# Varying a helical minibinder against an Acidobacteriota Hpt domain

The starting design is a 73-residue minibinder that lays two helices against an Hpt domain-containing protein from Acidobacteriota. All structures and binding outcomes here come from computation, and none is measured.

Target sequence: MGTPQQAMAEALDRLWKQHHPQIVERVSQIESATRALQANELSKDQQGQANAAAHKLAGVLGTFGLTKGTVLAREAELLYAGDAEPDPGSVPRLHEIASELKVLVSSRK

Starting binder: SENLSPEERERLEIQEGASKLVAAHAREMMAYDIRYFAEVSRDGSSSPQKVADAADALAWQMEIFSQLFREVQ

Modelled complex:
């Protein structure tokens, strides 16, 4: 039998599929910025784009119930915040964040 | 009041539950994105693009909530 929770879950799943390409693109922007940071090639514009992508992900992933994704995205947002480049020592953590976000986004139905 | 079928009552209950969930998410996300926009606006190093990106983030959230609310009506 259908329930209110099942109807809501079905609506969220339809919207997830609709918005999924934009969500994947934002994860890719974090990934690309992290590769650029590792190569000592991160521009201010690309850092700003990664910061904005992380901020947008934190909000949207929370709406779809991926609370761990919001936490990970906010950590990346903080690391890419401001005018100063992230500490190069943050590169392994940023790669881990991007990898975990990719798993979360790909495994949600 | 007596003219609702069981199916109509169920649809109304689903819409009410979805509306409450959307309202709760909207309040949380609106507060967060408004605060973020305020912080970006006060930061003297913010470019016009960064301000626009903050607005885009809020707009994306509002788009999703509007679509969700329409879907469960």
């Amino acid at each position: 039998m259908g329930t209110p929770q099942q109807a809501m879950a079905e609506a969220l799943d339809r919207l997830w599929k609709q918005h999924h390409p934009q969500i994947v693109e934002r994860v890719s922007q974090i990934e690309s910025a992290t590769r650029a940071l590792q190569a000592n090639e991160l521009s201010k514009d690309q850092q700003g784009q990664a910061n904005a992508a992380a901020h947008k992900l934190a909000g949207v992933l929370g709406t779809f119930g991926l609370t761990k994704g919001t936490v990970l995205a906010r950590e990346a947002e903080l690391l890419y915040a401001g005018d100063a480049e992230p500490d190069p020592g943050s590169v392994p953590r940023l790669h881990e964040i991007a990898s975990e976000l990719k798993v979360l986004v790909s495994s949600r139905k | 009041s007596e003219n609702l079928s069981p199916e109509e009552r169920e649809r109304l209950e689903i819409q009410e539950g979805a509306s409450k969930l959307v309202a709760a998410h909207a309040r949380e996300m609106m507060a967060y994105d408004i605060r973020y926009f305020a912080e970006v606006s006060r930061d003297g190093s913010s470019s016009p693009q960064k301000v626009a990106d903050a607005a885009d983030a809020l707009a994306w959230q509002m788009e999703i909530f509007s679509q969700l609310f329409r879907e469960v009506q």

On binder helix 2, Trp60, Ile64 and Leu68 cover a stretch of the target that includes Met8, Leu15, His19, Ile23 and Val60. Binder Gln61 hydrogen-bonds to target Gly59 and Thr63, and binder Glu71 forms a salt bridge with target Arg14. From helix 1, Tyr32, Asp33 and Tyr36 gather around target His55.

Each variant is built on, and compared with, the best design so far, called the parent.

## H25E + Q67W

Predicted affinity holds steady. Binder Glu25 reaches target Met8, whereas histidine only grazed target Thr63. Binder Trp67 keeps target Leu15 and adds Gln18, but loses glutamine's hydrogen bond to His19. The parent stays.

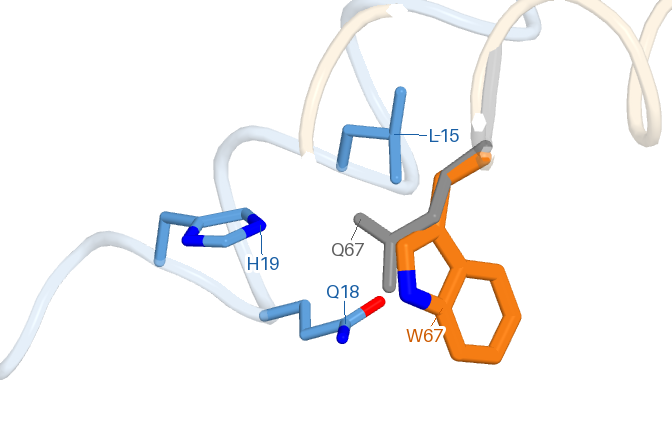
Q67W beside target Leu15, Gln18 and His19, with the old side chain gray, the new one orange and target residues blue. Only one of the repeated predictions is pictured each time, with dashes for its possible hydrogen bonds; only those that persist from model to model count as bonds in the text.

## D56E + E71D

This variant ranks level with the parent and is not kept. The longer binder Glu56 forms a salt bridge with target Lys56, while the shorter Asp71 retains target Arg14 but leaves Ala11. Exposed charge pairs compete with water, which may limit the new bridge's value.

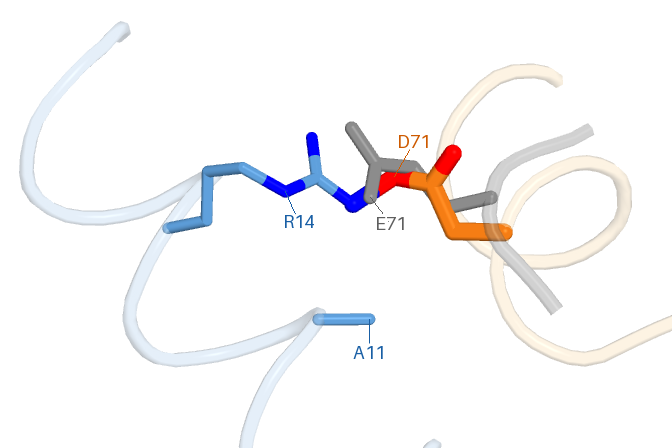
E71D with target Ala11 and Arg14.

## E71D

On its own, E71D leaves predicted affinity essentially unchanged. The salt bridge to target Arg14 survives and the Ala11 contact goes, suggesting that either acid serves here. The starting design remains the parent.

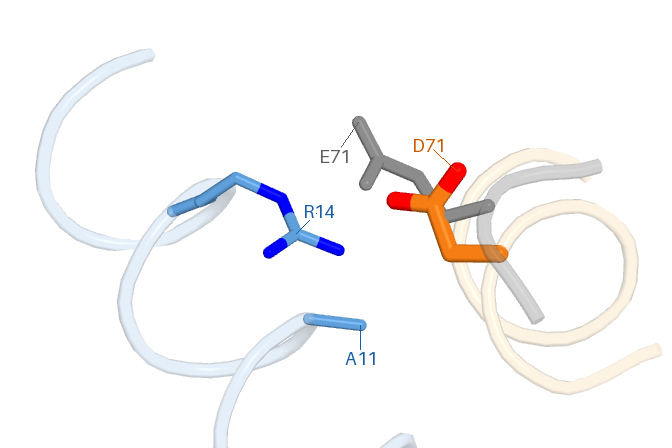
E71D near target Ala11 and Arg14.

## E10R + D53L

Predicted affinity decreases, and the pair is dropped. Binder position 10 has no lasting hold on the target with either residue, and Leu53 meets target Ala52 just as aspartate did. The contacts do not explain the loss. Both changes remove negative charge, which might matter opposite a target face bearing lysine and arginine.

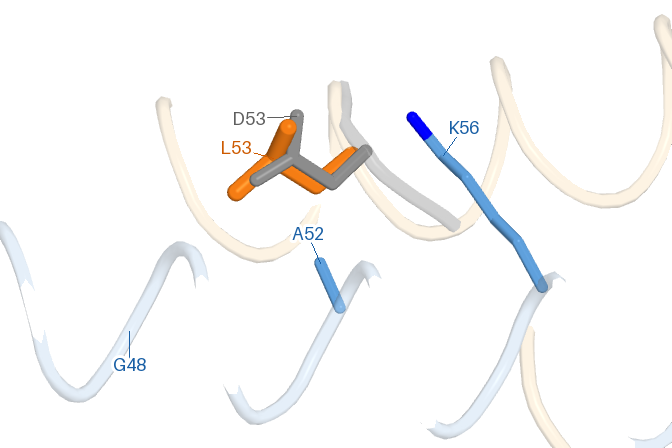
D53L with target Gly48, Ala52 and Lys56.

## Q67N

The ranking hardly moves, so the parent stands. Binder Asn67 still touches target Leu15, but the shorter amide no longer hydrogen-bonds to His19. As with tryptophan, that bond appears dispensable.

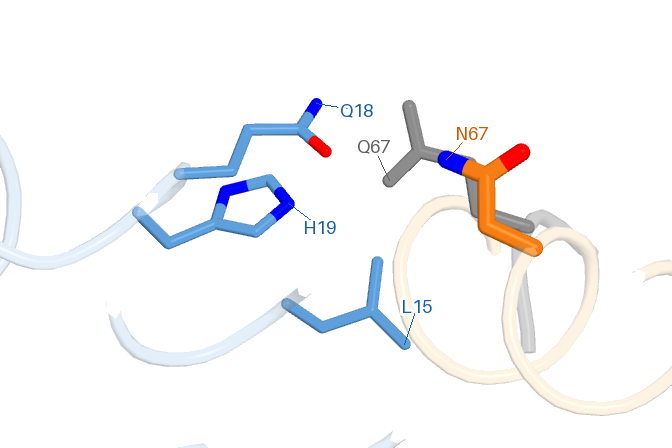
Q67N with target Leu15, Gln18 and His19.

## E16I + A23L

The variant ranks better and becomes the parent. Binder Leu23 reaches target Met8, where alanine made no lasting contact, while position 16 stays off the target. Leucine against methionine is a plausible hydrophobic gain, but the two changes are not separated, and either could act through the binder's own fold.

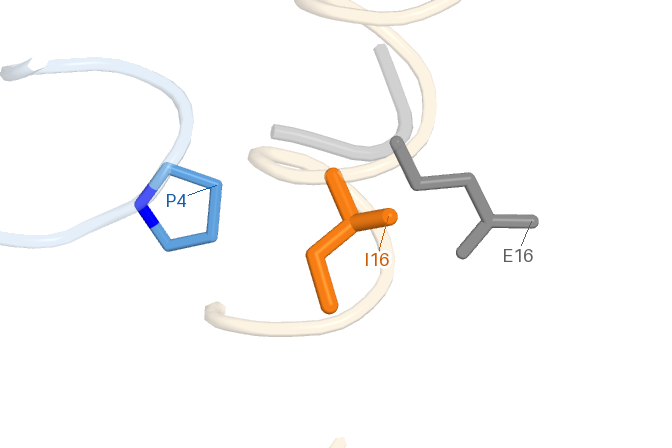
E16I near target Pro4, with the old binder superimposed on the new pose.

## L23Y + L68W

Predicted affinity decreases with this pair. Binder Tyr23 gives up target Met8. Binder Trp68 keeps target Leu15, trades Leu12 for Ala11 and Met8, and hydrogen-bonds to the Met8 backbone. Further along, binder Trp60 loses its packing against target His19. One or both rings may be too bulky for this patch, and both leucines stay.

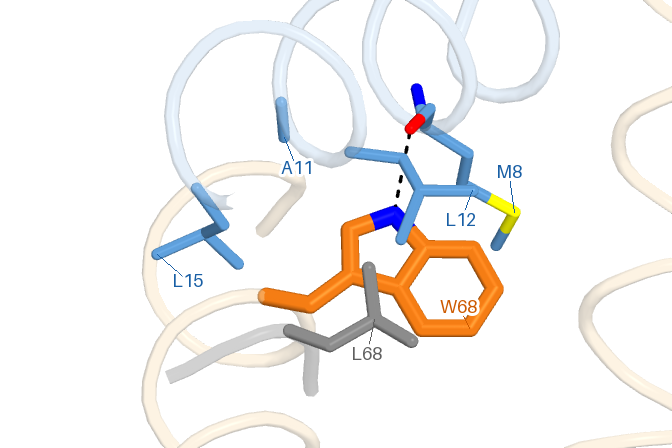
L68W among target Met8, Ala11, Leu12 and Leu15.

## Q67L + V72M

This variant ranks far worse and is discarded. Binder Leu67 keeps target Leu15 without the His19 hydrogen bond, and Met72 touches target Met8 as valine did. Binder Leu23, Trp60 and Gln61 lose packing against target Met8, Gln22 and Gly59, respectively. The missing hydrogen bond is an unlikely sole cause, since Asn67 and Trp67 also lack it. A shift in how the helices sit is possible, but neither change can be singled out.

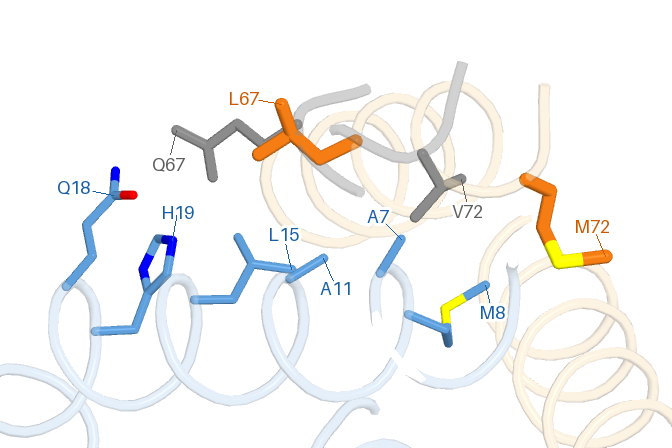
Q67L + V72M with target Ala7, Met8, Ala11, Leu15, Gln18 and His19.

## I14V

No real difference in predicted affinity follows, and the parent is retained. Neither side chain at binder position 14 engages the target consistently. Binder Leu23 loses target Met8 at no evident cost, which casts doubt on that contact as the source of the earlier gain.

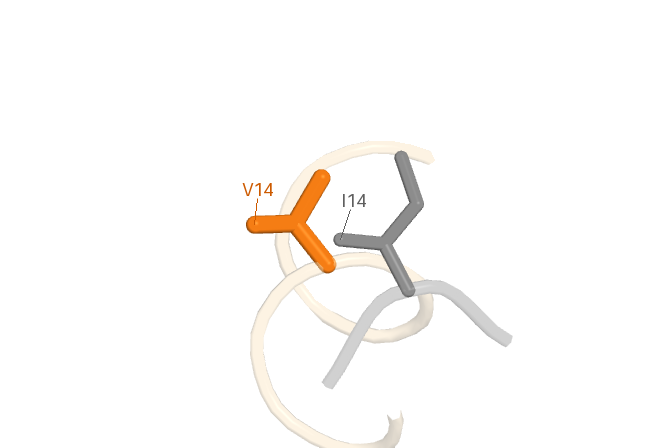
I14V, with no target residue close enough to draw.

## S19D + E63L

The pair ranks alongside the parent and is set aside. Binder Asp19 touches target Gln5 and Met8 but lacks serine's hydrogen bonds to the backbone of Pro4 and Gln5. Binder Leu63 rests against target His19 as glutamate did, so that contact seems not to require a charge.

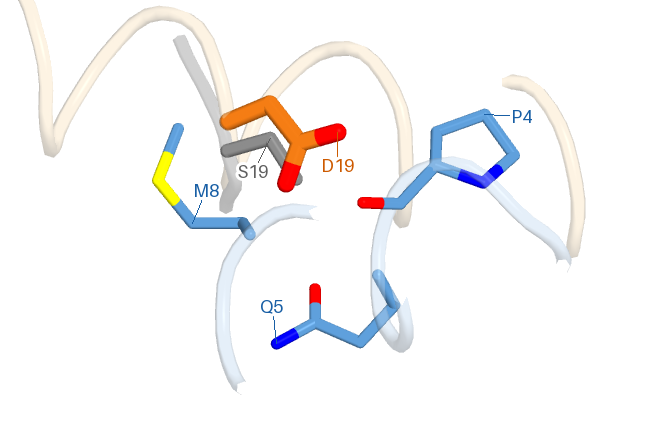
S19D with target Pro4, Gln5 and Met8.

## Y32D + E71D

Predicted affinity increases, and both changes enter the parent. Binder Asp32 gives up tyrosine's contacts with target His55 and Arg74. Binder Asp71 leaves target Ala11 but lies against Arg14 and keeps the salt bridge, while binder Leu68 picks up Ala11. E71D alone was neutral on the earlier parent, which hints at Y32D or the combination, though the contacts offer no clear reason for the gain.

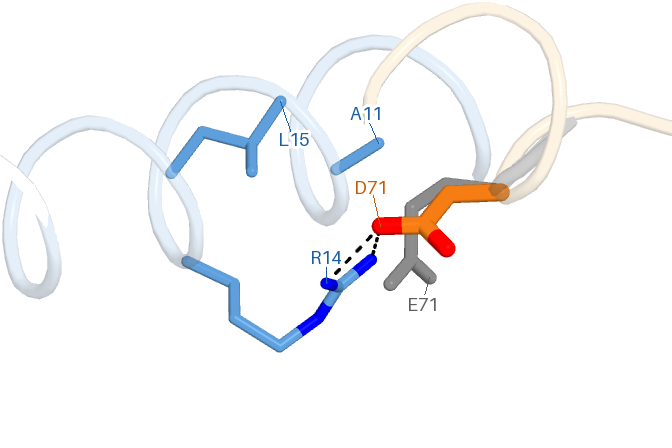
E71D with target Ala11, Arg14 and Leu15.

## A31P

This single change ranks better and is carried forward. Neither alanine nor proline at binder position 31 holds on to the target, but helix 1 contacts shift. Binder Ala18 and Leu21 now meet target Pro4, and Leu21 also meets Gln5, while binder Leu12 and Gln15 lose contacts in that region. Proline tends to bend helices, so it may reposition helix 1 against the target's N-terminal end.

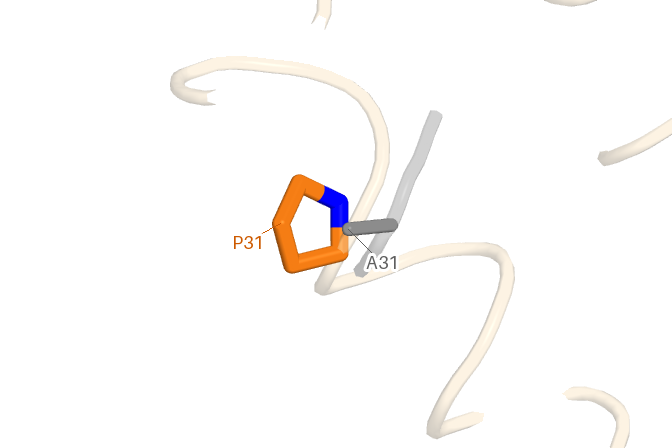
A31P, with no target residue within drawing range.

## E10Q

Predicted affinity is about the same, and the parent stays. Binder position 10 now lies against target Met1, and glutamine keeps that contact as well as glutamate does. The charge seems unnecessary for it.

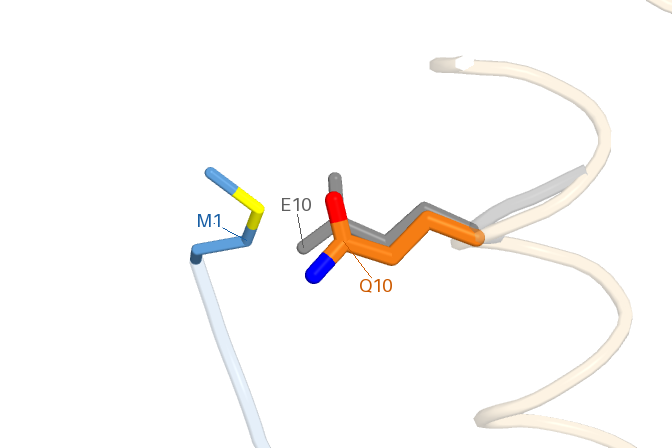
E10Q beside target Met1.

## I14Q + D32Y

The variant ties with the parent and is not adopted. Binder Gln14, replacing a loosely engaged isoleucine, touches target Met1 and hydrogen-bonds to the Gly2 backbone. Where Asp32 only brushed target Arg74, the restored tyrosine contacts His55, Ala58, Gly59 and Arg74 and hydrogen-bonds to His55 and Glu77. This richer interface brings no predicted advantage, yet the tie also argues against aspartate being essential.

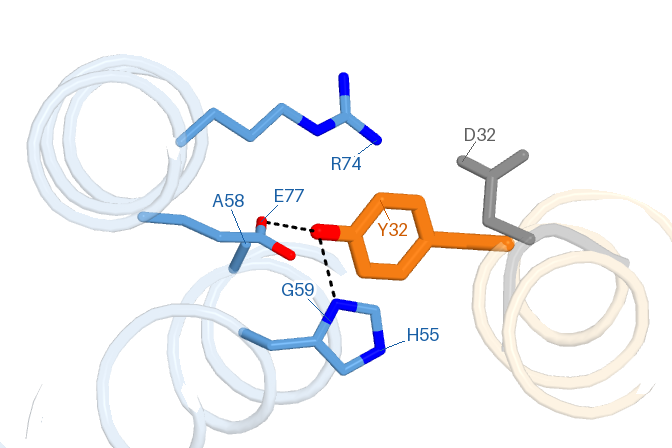
D32Y with target His55, Ala58, Gly59, Arg74 and Glu77.

## H25S

Little changes in the ranking. In the parent, binder His25 touches target Met8 and Thr63 and hydrogen-bonds to the Thr63 backbone, whereas serine merely skims Met8. Those contacts apparently contribute little, although the parent keeps its histidine.

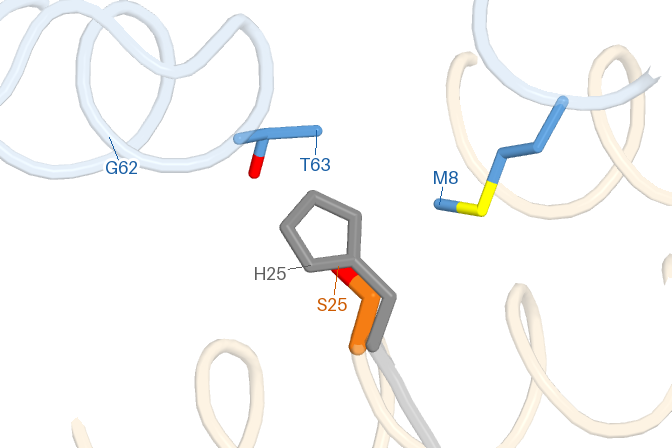
H25S with target Met8, Gly62 and Thr63.

## G17I + D71E

Predicted affinity stays level, and neither change is kept. Binder Ile17 settles against target Pro4, which glycine scarcely reached. Binder Asp71 is only loosely engaged in this parent, and glutamate restores the target Arg14 salt bridge along with Ala11 and Leu15 contacts. Again, the choice of acid seems to matter little.

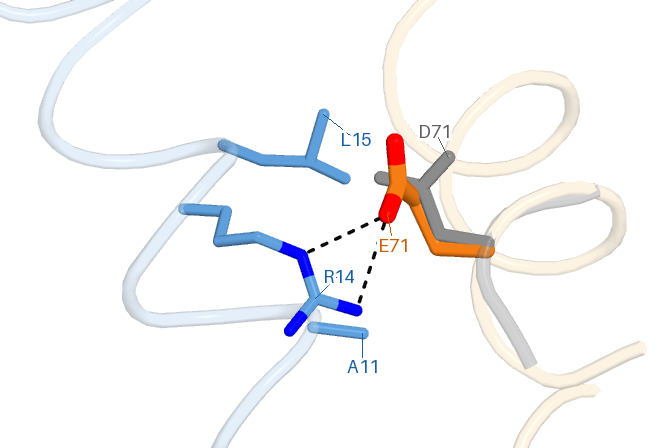
D71E with target Ala11, Arg14 and Leu15.

## G17V + A57E

Predicted affinity decreases sharply, so the parent stands. Binder Val17 touches target Pro4 much as isoleucine did. Binder Glu57 presses against target His55 and Lys56, which alanine only brushed, without forming a salt bridge. Binder Asp33 loses its hydrogen bond to target His55, and binder Glu63 loses target His19. Since Ile17 was tolerated, crowding by a charged side chain at 57 is the likelier cause, though it is not tested alone.

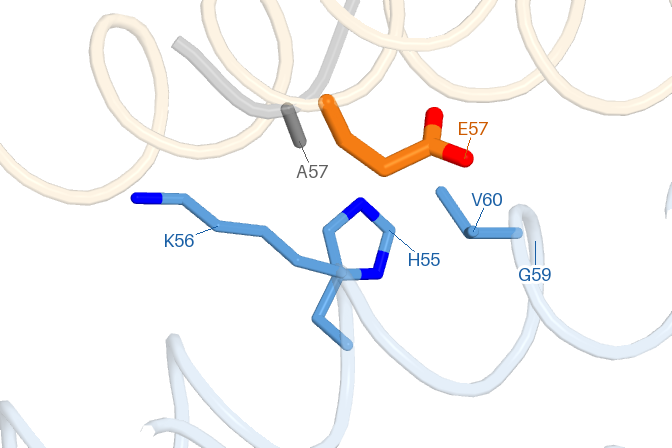
A57E with target His55, Lys56, Gly59 and Val60.

## E10D

The variant ranks much like the parent, which is retained. The shorter binder Asp10 no longer reaches target Met1, suggesting that this peripheral contact is optional.

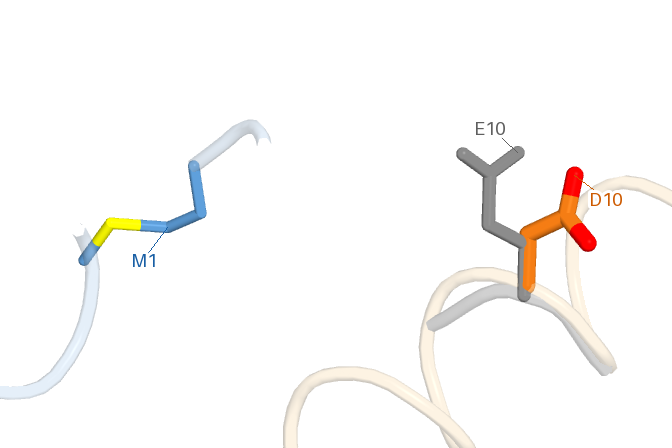
E10D near target Met1.

## Y36V + D53E

Predicted affinity is effectively unchanged, and the pair is left out. Binder Val36 maintains tyrosine's contact with target His55 without an aromatic ring. Binder Glu53 keeps target Ala52 and adds a salt bridge to Lys56, another charge pairing at that lysine with no net predicted gain.

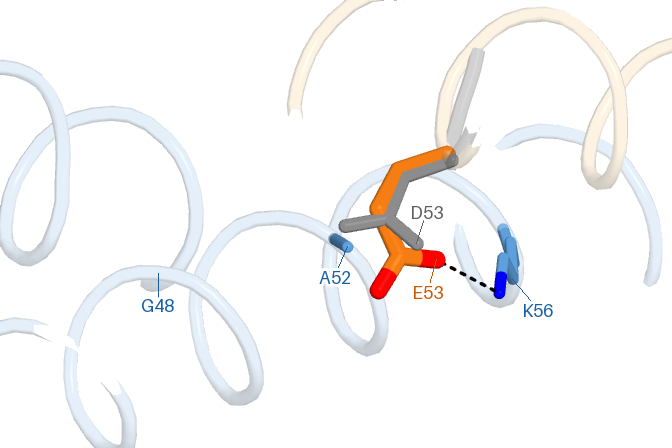
D53E with target Gly48, Ala52 and Lys56.

## The resulting design

The best design carries E16I + A23L + A31P + Y32D + E71D. It ranks far better than the start, and its interface is predicted with confidence.

Final binder: SENLSPEERERLEIQIGASKLVLAHAREMMPDDIRYFAEVSRDGSSSPQKVADAADALAWQMEIFSQLFRDVQ

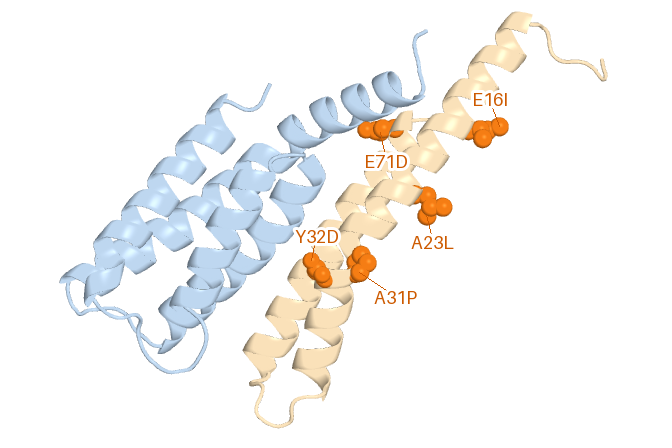
The final complex, with the target pale blue, the binder pale orange and side chains that differ from the start as orange spheres.

## What this target wants from a binder

The predictions favor a largely hydrophobic helix 2 core. Binder Trp60 spans target Gln22, Ile23, Arg26, Lys56 and Val60 and hydrogen-bonds to His19. Binder Ile64 covers target Val60 and Phe64, Phe65 meets Thr63, and Leu68 fits against Ala11, Leu12 and Leu15. Polar support comes from binder Gln61 at target Gly59 and Thr63, and binder Asp33 at target His55. Apart from Leu68, these residues are never varied, so their importance is inferred from persistent contacts.

On helix 1, the predictions favor Pro31, the only gain isolated to one change, with nonpolar Ala18, Leu21 and Val22 facing target Pro4 and Met8. Ile16 and Leu23 are favored as a pair. Either acid suits binder position 71, near target Arg14, and positions 14, 25, 32, 36 and 63 accept the alternatives tried.

The predictions disfavor glutamate in place of the small Ala57, large aromatics at 23 and 68, Leu67 with Met72, and Arg10 with Leu53, though all this evidence comes from paired changes. Extra contacts at the rim repeatedly leave predicted affinity flat, so preserving the core and the placement of the helices appears to matter more.